The target is a bacterial GIY-YIG domain-containing protein, and the binder is a nanobody. Residues are numbered sequentially along each chain shown, not by an antibody scheme.

Target sequence (possibly one domain of the full protein): MWYVYVLISEMDGRRYIGCSGDLQRRMREHEDGMVASTRARRPLKLIHTEQFGSRIDAMKREKFFKTGKGREFLKLSGF

Starting nanobody, the first parent: EVQLVESGGGVVQPGGSLRLSCVASRINVSNNIMAWYRQTPGNQRDWLATILSNGLTKYADSVKGRFTVSRDNAKNTVYLQMNSLRPEDTALYYCRDLLAQYWGQGTLVTVSS

Predicted starting complex, target first:
């Protein structure tokens, strides 16, 4: 099972978008400061997830969220 | 189970103000990320405002400067102060717990002359 996830930083109020096959481990890595891109932005909170049966589909969705249209969709959804 | 109950909706003239309330049970609003949305007939729910657990707030461009989200931890309540209301603000207003993905039942706001 693969996940696309959206975190919100309580430091700066901005989102982070990622993809993982092991969501619990990945959330722990973010919390523990093991992810350089989010280390300085902690605390981070998980506010949205989407499940996929394949890594490829999850990666496509993550890529969409990082486009201008995807960012607008997330902004209008409150993410 | 978590329950969110919105109230304070009503009929108001353009330029008027309303304060909406969202009373929560089985969650602590001070430890959660709470948000307000609204929905007009035939459309998806639109995000309006968010208050983070540390008190940081975010607003949609359409309401920035007119709406203010706040909370009262002792009453376990989140507020939406709506000023300078316009006819296009007419909608069903919902609060939401973003972490637990719960929605309230909604409170209707009608802005008409």
């Amino acid at each position: 099972m693969w996940y696309v996830y959206v975190l919100i930083s309580e430091m700066d109020g901005r989102r982070y978008i990622g993809c993982s096959g092991d969501l619990q481990r990945r959330m722990r890595e973010h919390e523990d400061g093991m992810v350089a891109s989010t280390r300085a932005r902690r605390p981070l909170k998980l506010i949205h997830t989407e499940q996929f049966g394949s890594r490829i589909d999850a990666m496509k969705r993550e890529k969409f969220f990082k486009t201008g249209k995807g960012r607008e969709f997330l902004k209008l959804s409150g993410f | 189970e978590v329950q969110l109950v919105e109230s304070g909706g009503g009929v108001v003239q353009p330029g008027g103000s309303l304060r909406l309330s969202c009373v929560a049970s089985r969650i602590n609003v001070s430890n959660n990320i709470m948000a307000w949305y609204r929905q007009t007939p035939g459309n998806q729910r639109d995000w309006l405002a968010t208050i983070l657990s540390n008190g940081l707030t975010k607003y949609a461009d359409s309401v920035k400067g007119r709406f203010t989200v706040s909370r009262d931890n002792a009453k376990n309540t989140v507020y939406l102060q709506m000023n300078s209301l316009r006819p296009e603000d007419t909608a069903l207003y919902y609060c939401r717990d973003l972490l637990a993905q719960y929605w309230g039942q909604g409170t209707l706001v009608t802005v008409s002359s």

Everything below about structure and binding was computed from predicted complexes and their interfaces; nobody has measured any of it.

### Mutant 1: R96N

This mutation was in CDR3 of the nanobody, where R96 made only slight contact with the target's F79. It swapped a long, positively charged side chain for a short, neutral one. The predicted interaction of the R96N variant lost a great deal of strength against the parent, which stayed unchanged. The model no longer placed the mutant confidently on the target. R96's one light contact doesn't explain so large a drop.

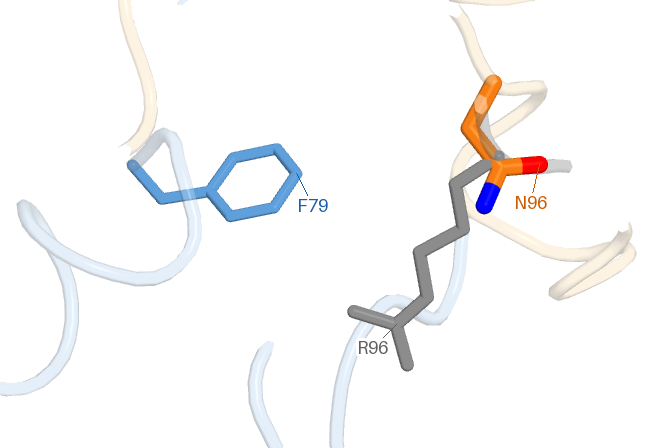
Close-up of R96N with target residue F79, showing the old side chain in gray, the new one in orange and the target in blue. In every panel, a dashed line is a polar contact in that particular model; the text counts only contacts that most of the models share.

### Mutant 2: I33L

I33, in CDR1, packed against the target's K45. The mutation kept the side chain greasy and the same size, changing only where it branches. Scored against the parent, the I33L variant was predicted to bind far worse, so I33 was kept. No reliable binding pose came back, so there were no new contacts to read. Hydrophobicity can't be the reason, since it hardly changed; shape may matter here.

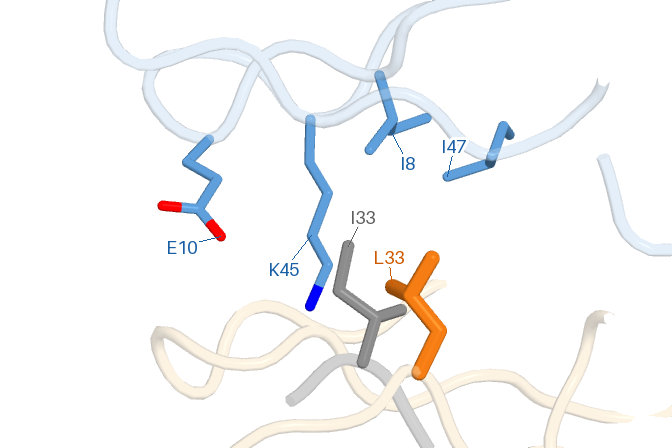
Close-up of I33L with target residues I8, E10, K45 and I47.

### Mutant 3: N54Y

In CDR2, the side chain of N54 hydrogen-bonded to the backbone of the target's E10. Tyrosine is much bulkier and aromatic, and it lacks asparagine's amide. The modeled complex suggested that N54Y, versus the parent, greatly loosened binding to the target. The parent carried on without it. The predicted pose was too uncertain to show what Y54 did. Losing the amide, adding bulk, or both could plausibly have contributed.

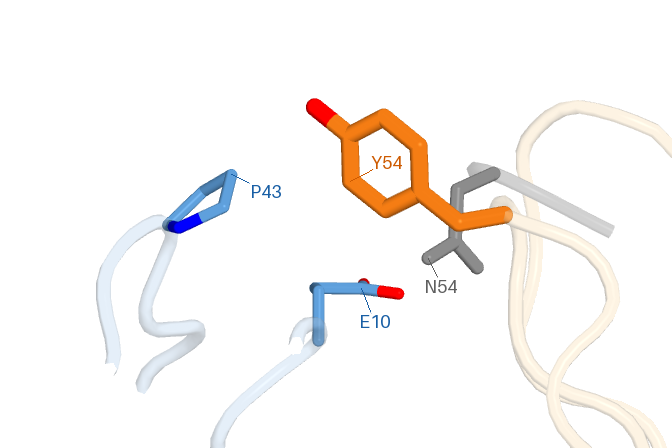
Close-up of N54Y with target residues E10 and P43.

### Mutant 4: L98G

L98, in CDR3, lightly touched the target's I47 and G78. The mutation to glycine removed the whole side chain. Given L98G, the model expected severely diminished binding, and the parent kept its leucine. The mutant had no trustworthy docked arrangement. Glycine has no side chain to offer a hydrophobic neighbor like I47, which probably hurt, though the parent's contact was itself modest.

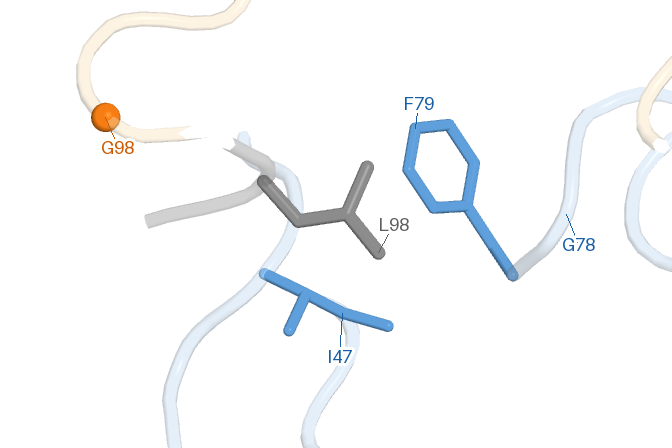
Close-up of L98G, laid onto the earlier design's pose, with target residues I47, G78 and F79.

### Mutant 5: T50L

T50, in CDR2, had a marginal contact with the target's G78. The mutation replaced a small side chain carrying a hydroxyl with a larger, fully hydrophobic one. In this binder, T50L was predicted to reduce binding sharply, and the parent remained in place. The model couldn't settle on a way for the mutant to bind. The extra size may have been hard to fit, but the contacts alone don't establish that.

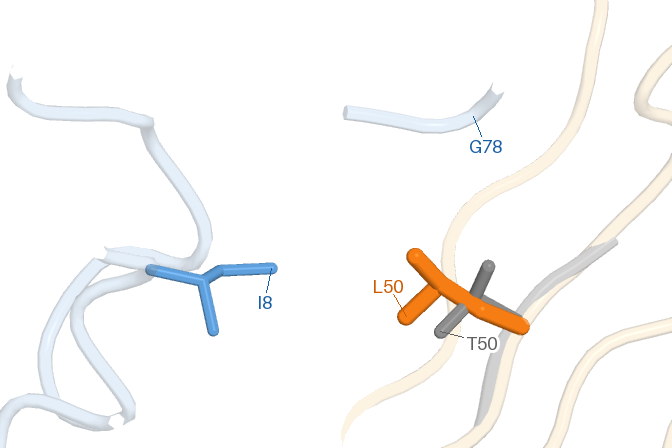
Close-up of T50L, laid onto the earlier design's pose, with target residues I8 and G78.

### Mutant 6: L52N

Also in CDR2, L52 brushed against four target residues: I8, S9, E10 and G13. The mutation put a polar amide where there had been a hydrophobic side chain. The modeled interaction of the L52N variant became far weaker than the parent's, and L52 stayed. There was no dependable pose from which to list N52's contacts. Asparagine is a poorer partner for I8 than leucine is, which may be part of the story.

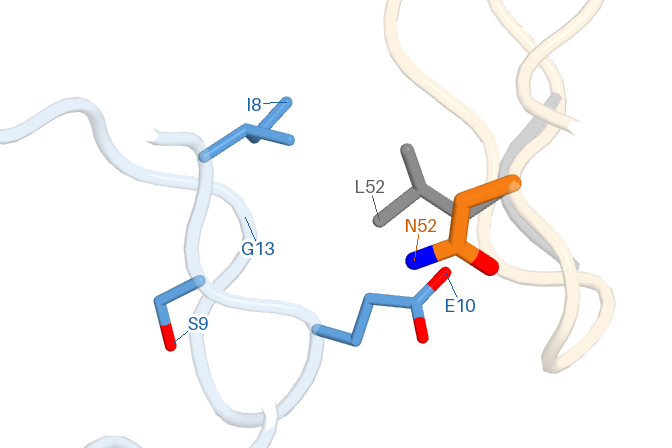
Close-up of L52N, laid onto the earlier design's pose, with target residues I8, S9, E10 and G13.

### Mutant 7: I33Y

This mutation returned to I33 in CDR1, still packed on the target's K45. Tyrosine brought an aromatic ring and a hydroxyl, and considerably more bulk. The I33Y variant was scored against the parent, and its predicted binding was judged much worse. The parent was unchanged. Once more, the prediction offered no believable interface. With leucine also disfavored here, a close fit around isoleucine is a reasonable inference, though not a demonstrated one.

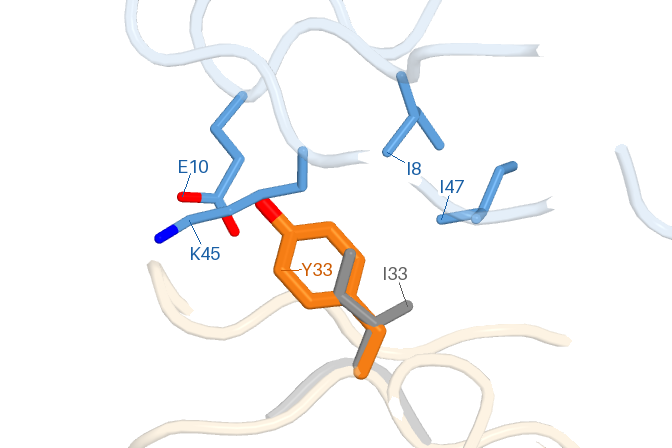
Close-up of I33Y, laid onto the earlier design's pose, with target residues I8, E10, K45 and I47.

### Mutant 8: L98V

Here L98 in CDR3, with its light contacts to the target's I47 and G78, became valine. That kept the hydrophobic character but shortened the side chain. The modeled complex suggested that L98V, versus the parent, loosened binding to the target by a wide margin, so leucine remained. V98's contacts couldn't be assigned with any confidence. Since valine is still hydrophobic, its shorter reach is the likelier problem.

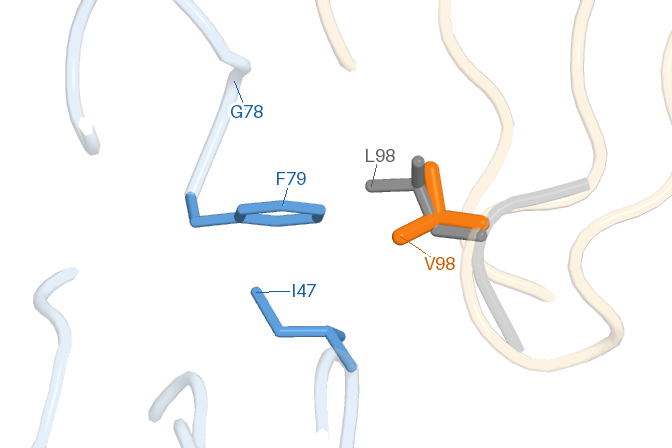
Close-up of L98V, laid onto the earlier design's pose, with target residues I47, G78 and F79.

### Mutant 9: L52I

L52 in CDR2, lightly touching the target's I8, S9, E10 and G13, was changed to isoleucine. Size and hydrophobicity were preserved; the branching was not. Given L52I, the model expected binding to be heavily diminished, and the parent went forward as before. The mutant's placement on the target was unresolved. Polarity can't account for this one, so the side chain's shape is the remaining simple suspect.

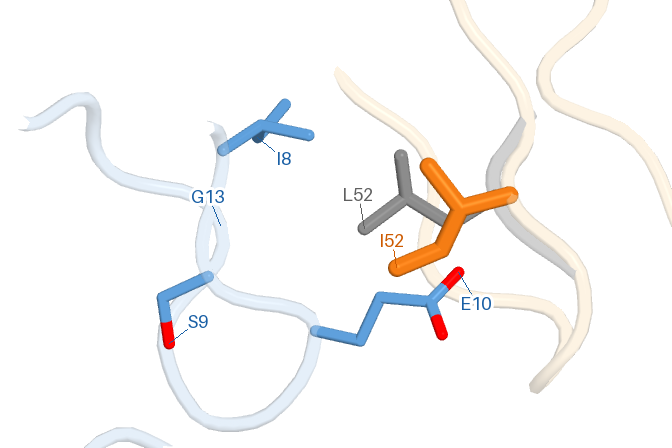
Close-up of L52I, laid onto the earlier design's pose, with target residues I8, S9, E10 and G13.

### Mutant 10: S53H

S53, in CDR2, made two kinds of hydrogen bond to the target's E10, one through its own backbone and one through its side chain. The mutation introduced a larger ring that can carry a positive charge. In this binder, S53H was predicted to cut binding drastically, and serine was retained. The model gave no secure view of H53 at the interface. A possible attraction to acidic E10 evidently wasn't enough in the prediction.

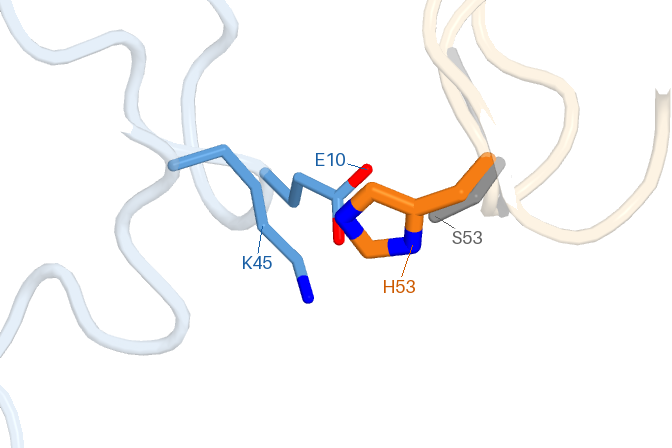
Close-up of S53H, laid onto the earlier design's pose, with target residues E10 and K45.

### Mutant 11: S53R

At the same CDR2 position, S53 and its hydrogen bonds to the target's E10 gave way to arginine, which is long and positively charged. The computed interaction of the S53R variant was far weaker than the parent's, and the parent stood. No usable pose emerged. Arginine might have paired with E10, but the target's K45 is also close by, and repulsion between like charges could have worked against it.

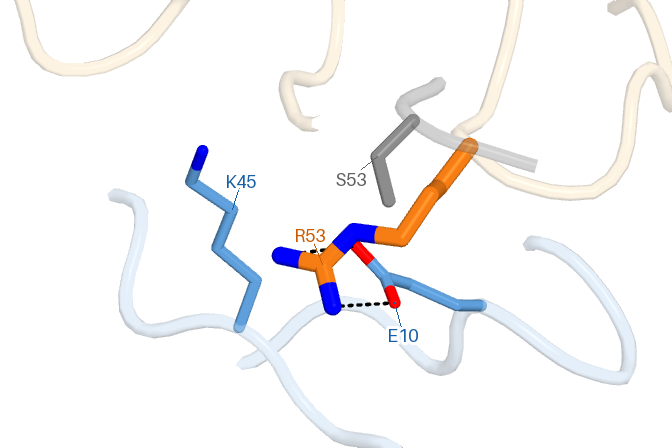
Close-up of S53R with target residues E10 and K45.

### Mutant 12: L99D

L99, in CDR3, grazed the target's K45, L46 and I47. The mutation replaced this hydrophobic residue with a short, negatively charged one. The L99D variant was scored against the parent, and its binding was predicted to be far worse. L99 was kept. The mutant's interface could not be modeled confidently. On charge alone, aspartate near K45 looks attractive, so the contacts don't explain this result.

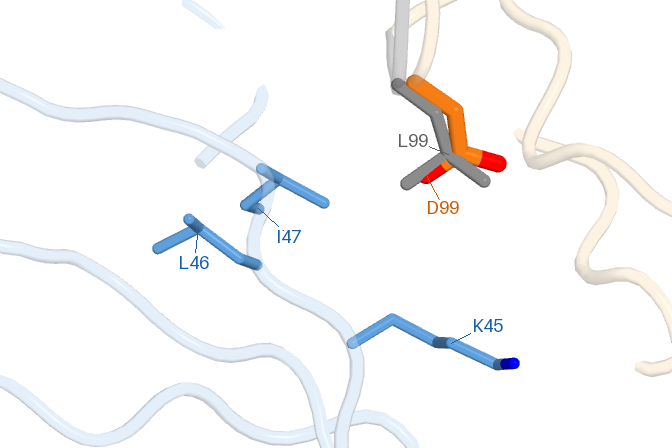
Close-up of L99D, laid onto the earlier design's pose, with target residues K45, L46 and I47.

### Mutant 13: L99Q

L99, with the same glancing contacts to the target's K45, L46 and I47, was changed to glutamine, which is polar but uncharged. The modeled complex suggested that L99Q, versus the parent, tightened binding to the target, and this mutant became the new parent. Q99 now packed firmly against K45. A flexible, neutral polar side chain probably sits more comfortably beside a lysine than leucine does.

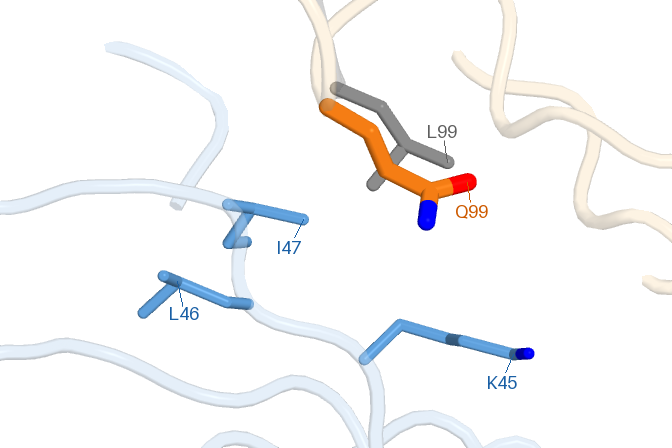
Close-up of L99Q with target residues K45, L46 and I47.

### Mutant 14: S53R

This mutation had been tried before, but the parent now carried Q99. S53 still made its backbone and side-chain hydrogen bonds to the target's E10. Given S53R, the model expected profoundly diminished binding, and the Q99 parent was kept. Again there was no confident arrangement to inspect. Q99 did not rescue arginine, which remains consistent with an unfavorable positive charge near K45.

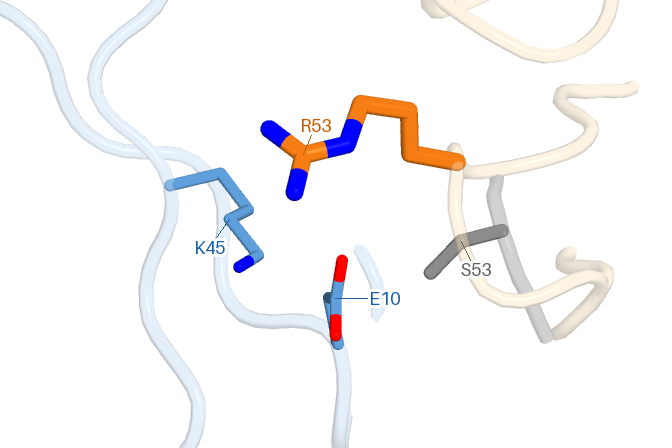
Close-up of S53R, in the parent carrying Q99, with target residues E10 and K45.

### Mutant 15: S53I

S53, hydrogen-bonded to the target's E10 through both backbone and side chain, was now replaced by isoleucine. This gave up the hydroxyl for a larger hydrophobic group. In this binder, S53I was predicted to boost binding, and it joined Q99 in the new parent. I53 kept the backbone hydrogen bond to E10 and packed on both E10 and K45, while neighboring N54 gained a backbone hydrogen bond to E10. The added packing, without added charge, likely made up for the lost hydroxyl.

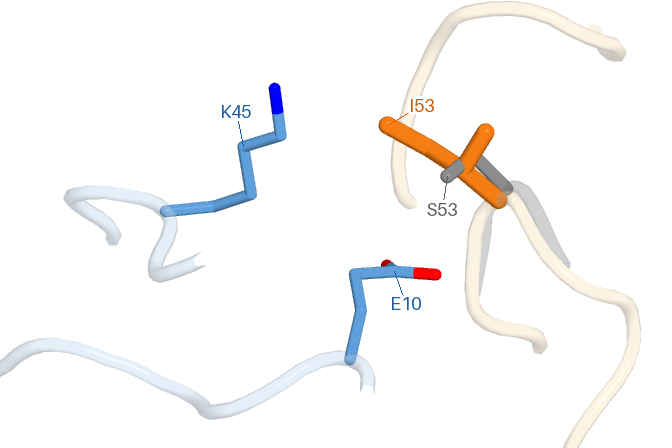
Close-up of S53I with target residues E10 and K45.

### Mutant 16: L56R

L56, in CDR2, lightly touched the target's D12 and G13. The mutation brought in a long, positively charged side chain. The predicted interaction of the L56R variant roughly kept the strength of the parent's, and the parent was not replaced. R56 hydrogen-bonded to the backbone of M11 and packed on D12. Opposite charges suit that pairing, yet the new contacts brought no clear predicted gain.

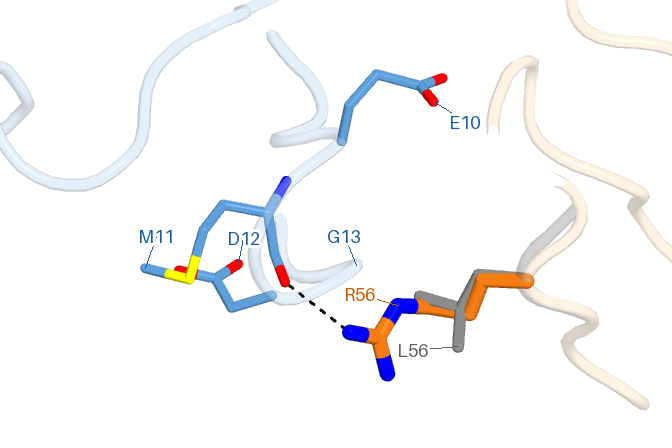
Close-up of L56R with target residues E10, M11, D12 and G13.

### Mutant 17: L98M

In the parent carrying Q99 and I53, L98 of CDR3 packed on the target's I47. Methionine kept that position hydrophobic while making the side chain longer and more flexible. The L98M variant was scored against the parent, and its predicted binding was judged better, so it became the parent. M98 held on to I47 and also packed on F79. The longer side chain probably allowed that additional hydrophobic contact.

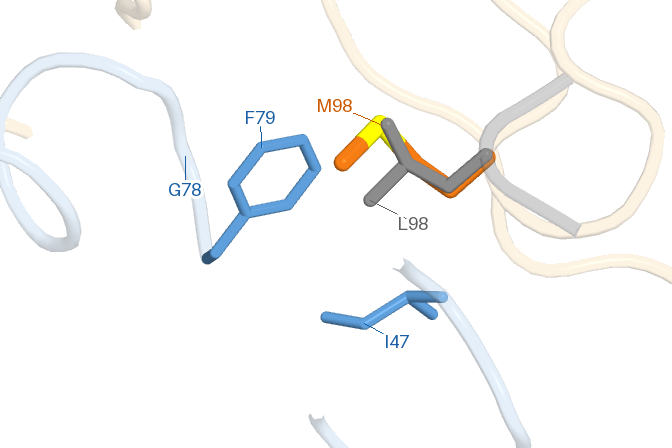
Close-up of L98M with target residues I47, G78 and F79.

### Mutant 18: M98D

M98, packed on the target's I47 and F79, was changed to aspartate, which is shorter and negatively charged. The modeled complex suggested that M98D, versus the parent, loosened binding to the target very markedly, and methionine stayed. The mutant gave no confident pose of its own. A charged group is a poor match for I47 and F79, which is the simplest explanation.

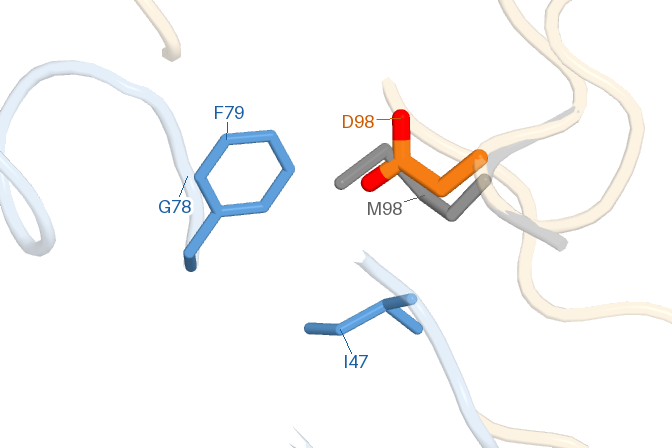
Close-up of M98D, laid onto the earlier design's pose, with target residues I47, G78 and F79.

### The overall best

The best design carried L99Q, S53I and L98M, and was predicted to bind far better than the starting nanobody.

Final nanobody: EVQLVESGGGVVQPGGSLRLSCVASRINVSNNIMAWYRQTPGNQRDWLATILINGLTKYADSVKGRFTVSRDNAKNTVYLQMNSLRPEDTALYYCRDMQAQYWGQGTLVTVSS

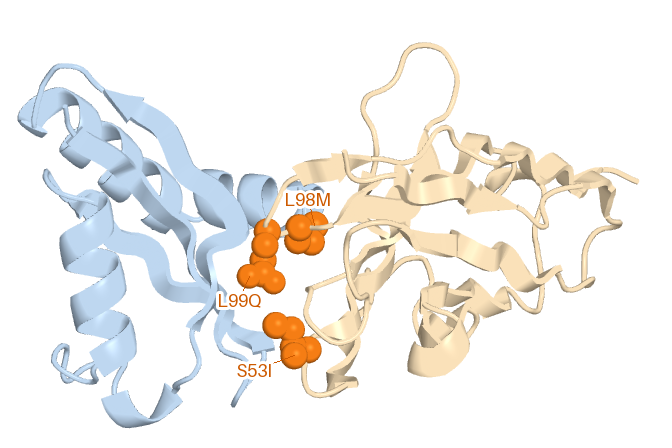
The whole final complex, with the target in pale blue, the binder in pale orange and the side chains that differ from the start as orange spheres.

### What this target wants from a binder

The predictions favor a long, flexible hydrophobic side chain at binder position 98, facing the target's I47 and F79. Methionine did best; glycine, valine and aspartate all did badly, though glycine and valine were tried only in the starting background. At 99, beside K45, they favor neutral, polar glutamine over leucine, and advise against aspartate.

At 53, isoleucine packed on E10 and K45 while its backbone still bonded to E10. Histidine failed, and arginine failed both with and without Q99, so positive charge looks risky there. Keep N54, whose side chain bonds to E10's backbone; tyrosine was the only alternative tried. Keep I33 and L52 too: even swaps to similar hydrophobic residues were predicted to be very costly. T50 and R96 also look best left alone, for reasons the contacts don't make clear. Position 56 is more forgiving, as arginine there was about neutral.

The final model also relied on framework contacts that were never mutated: Y37 and W47 against the target's S77 to G78 end, K58 to the backbone of G13, and a D61 salt bridge with K75. Preserving them is sensible, but their individual importance remains untested even in the model.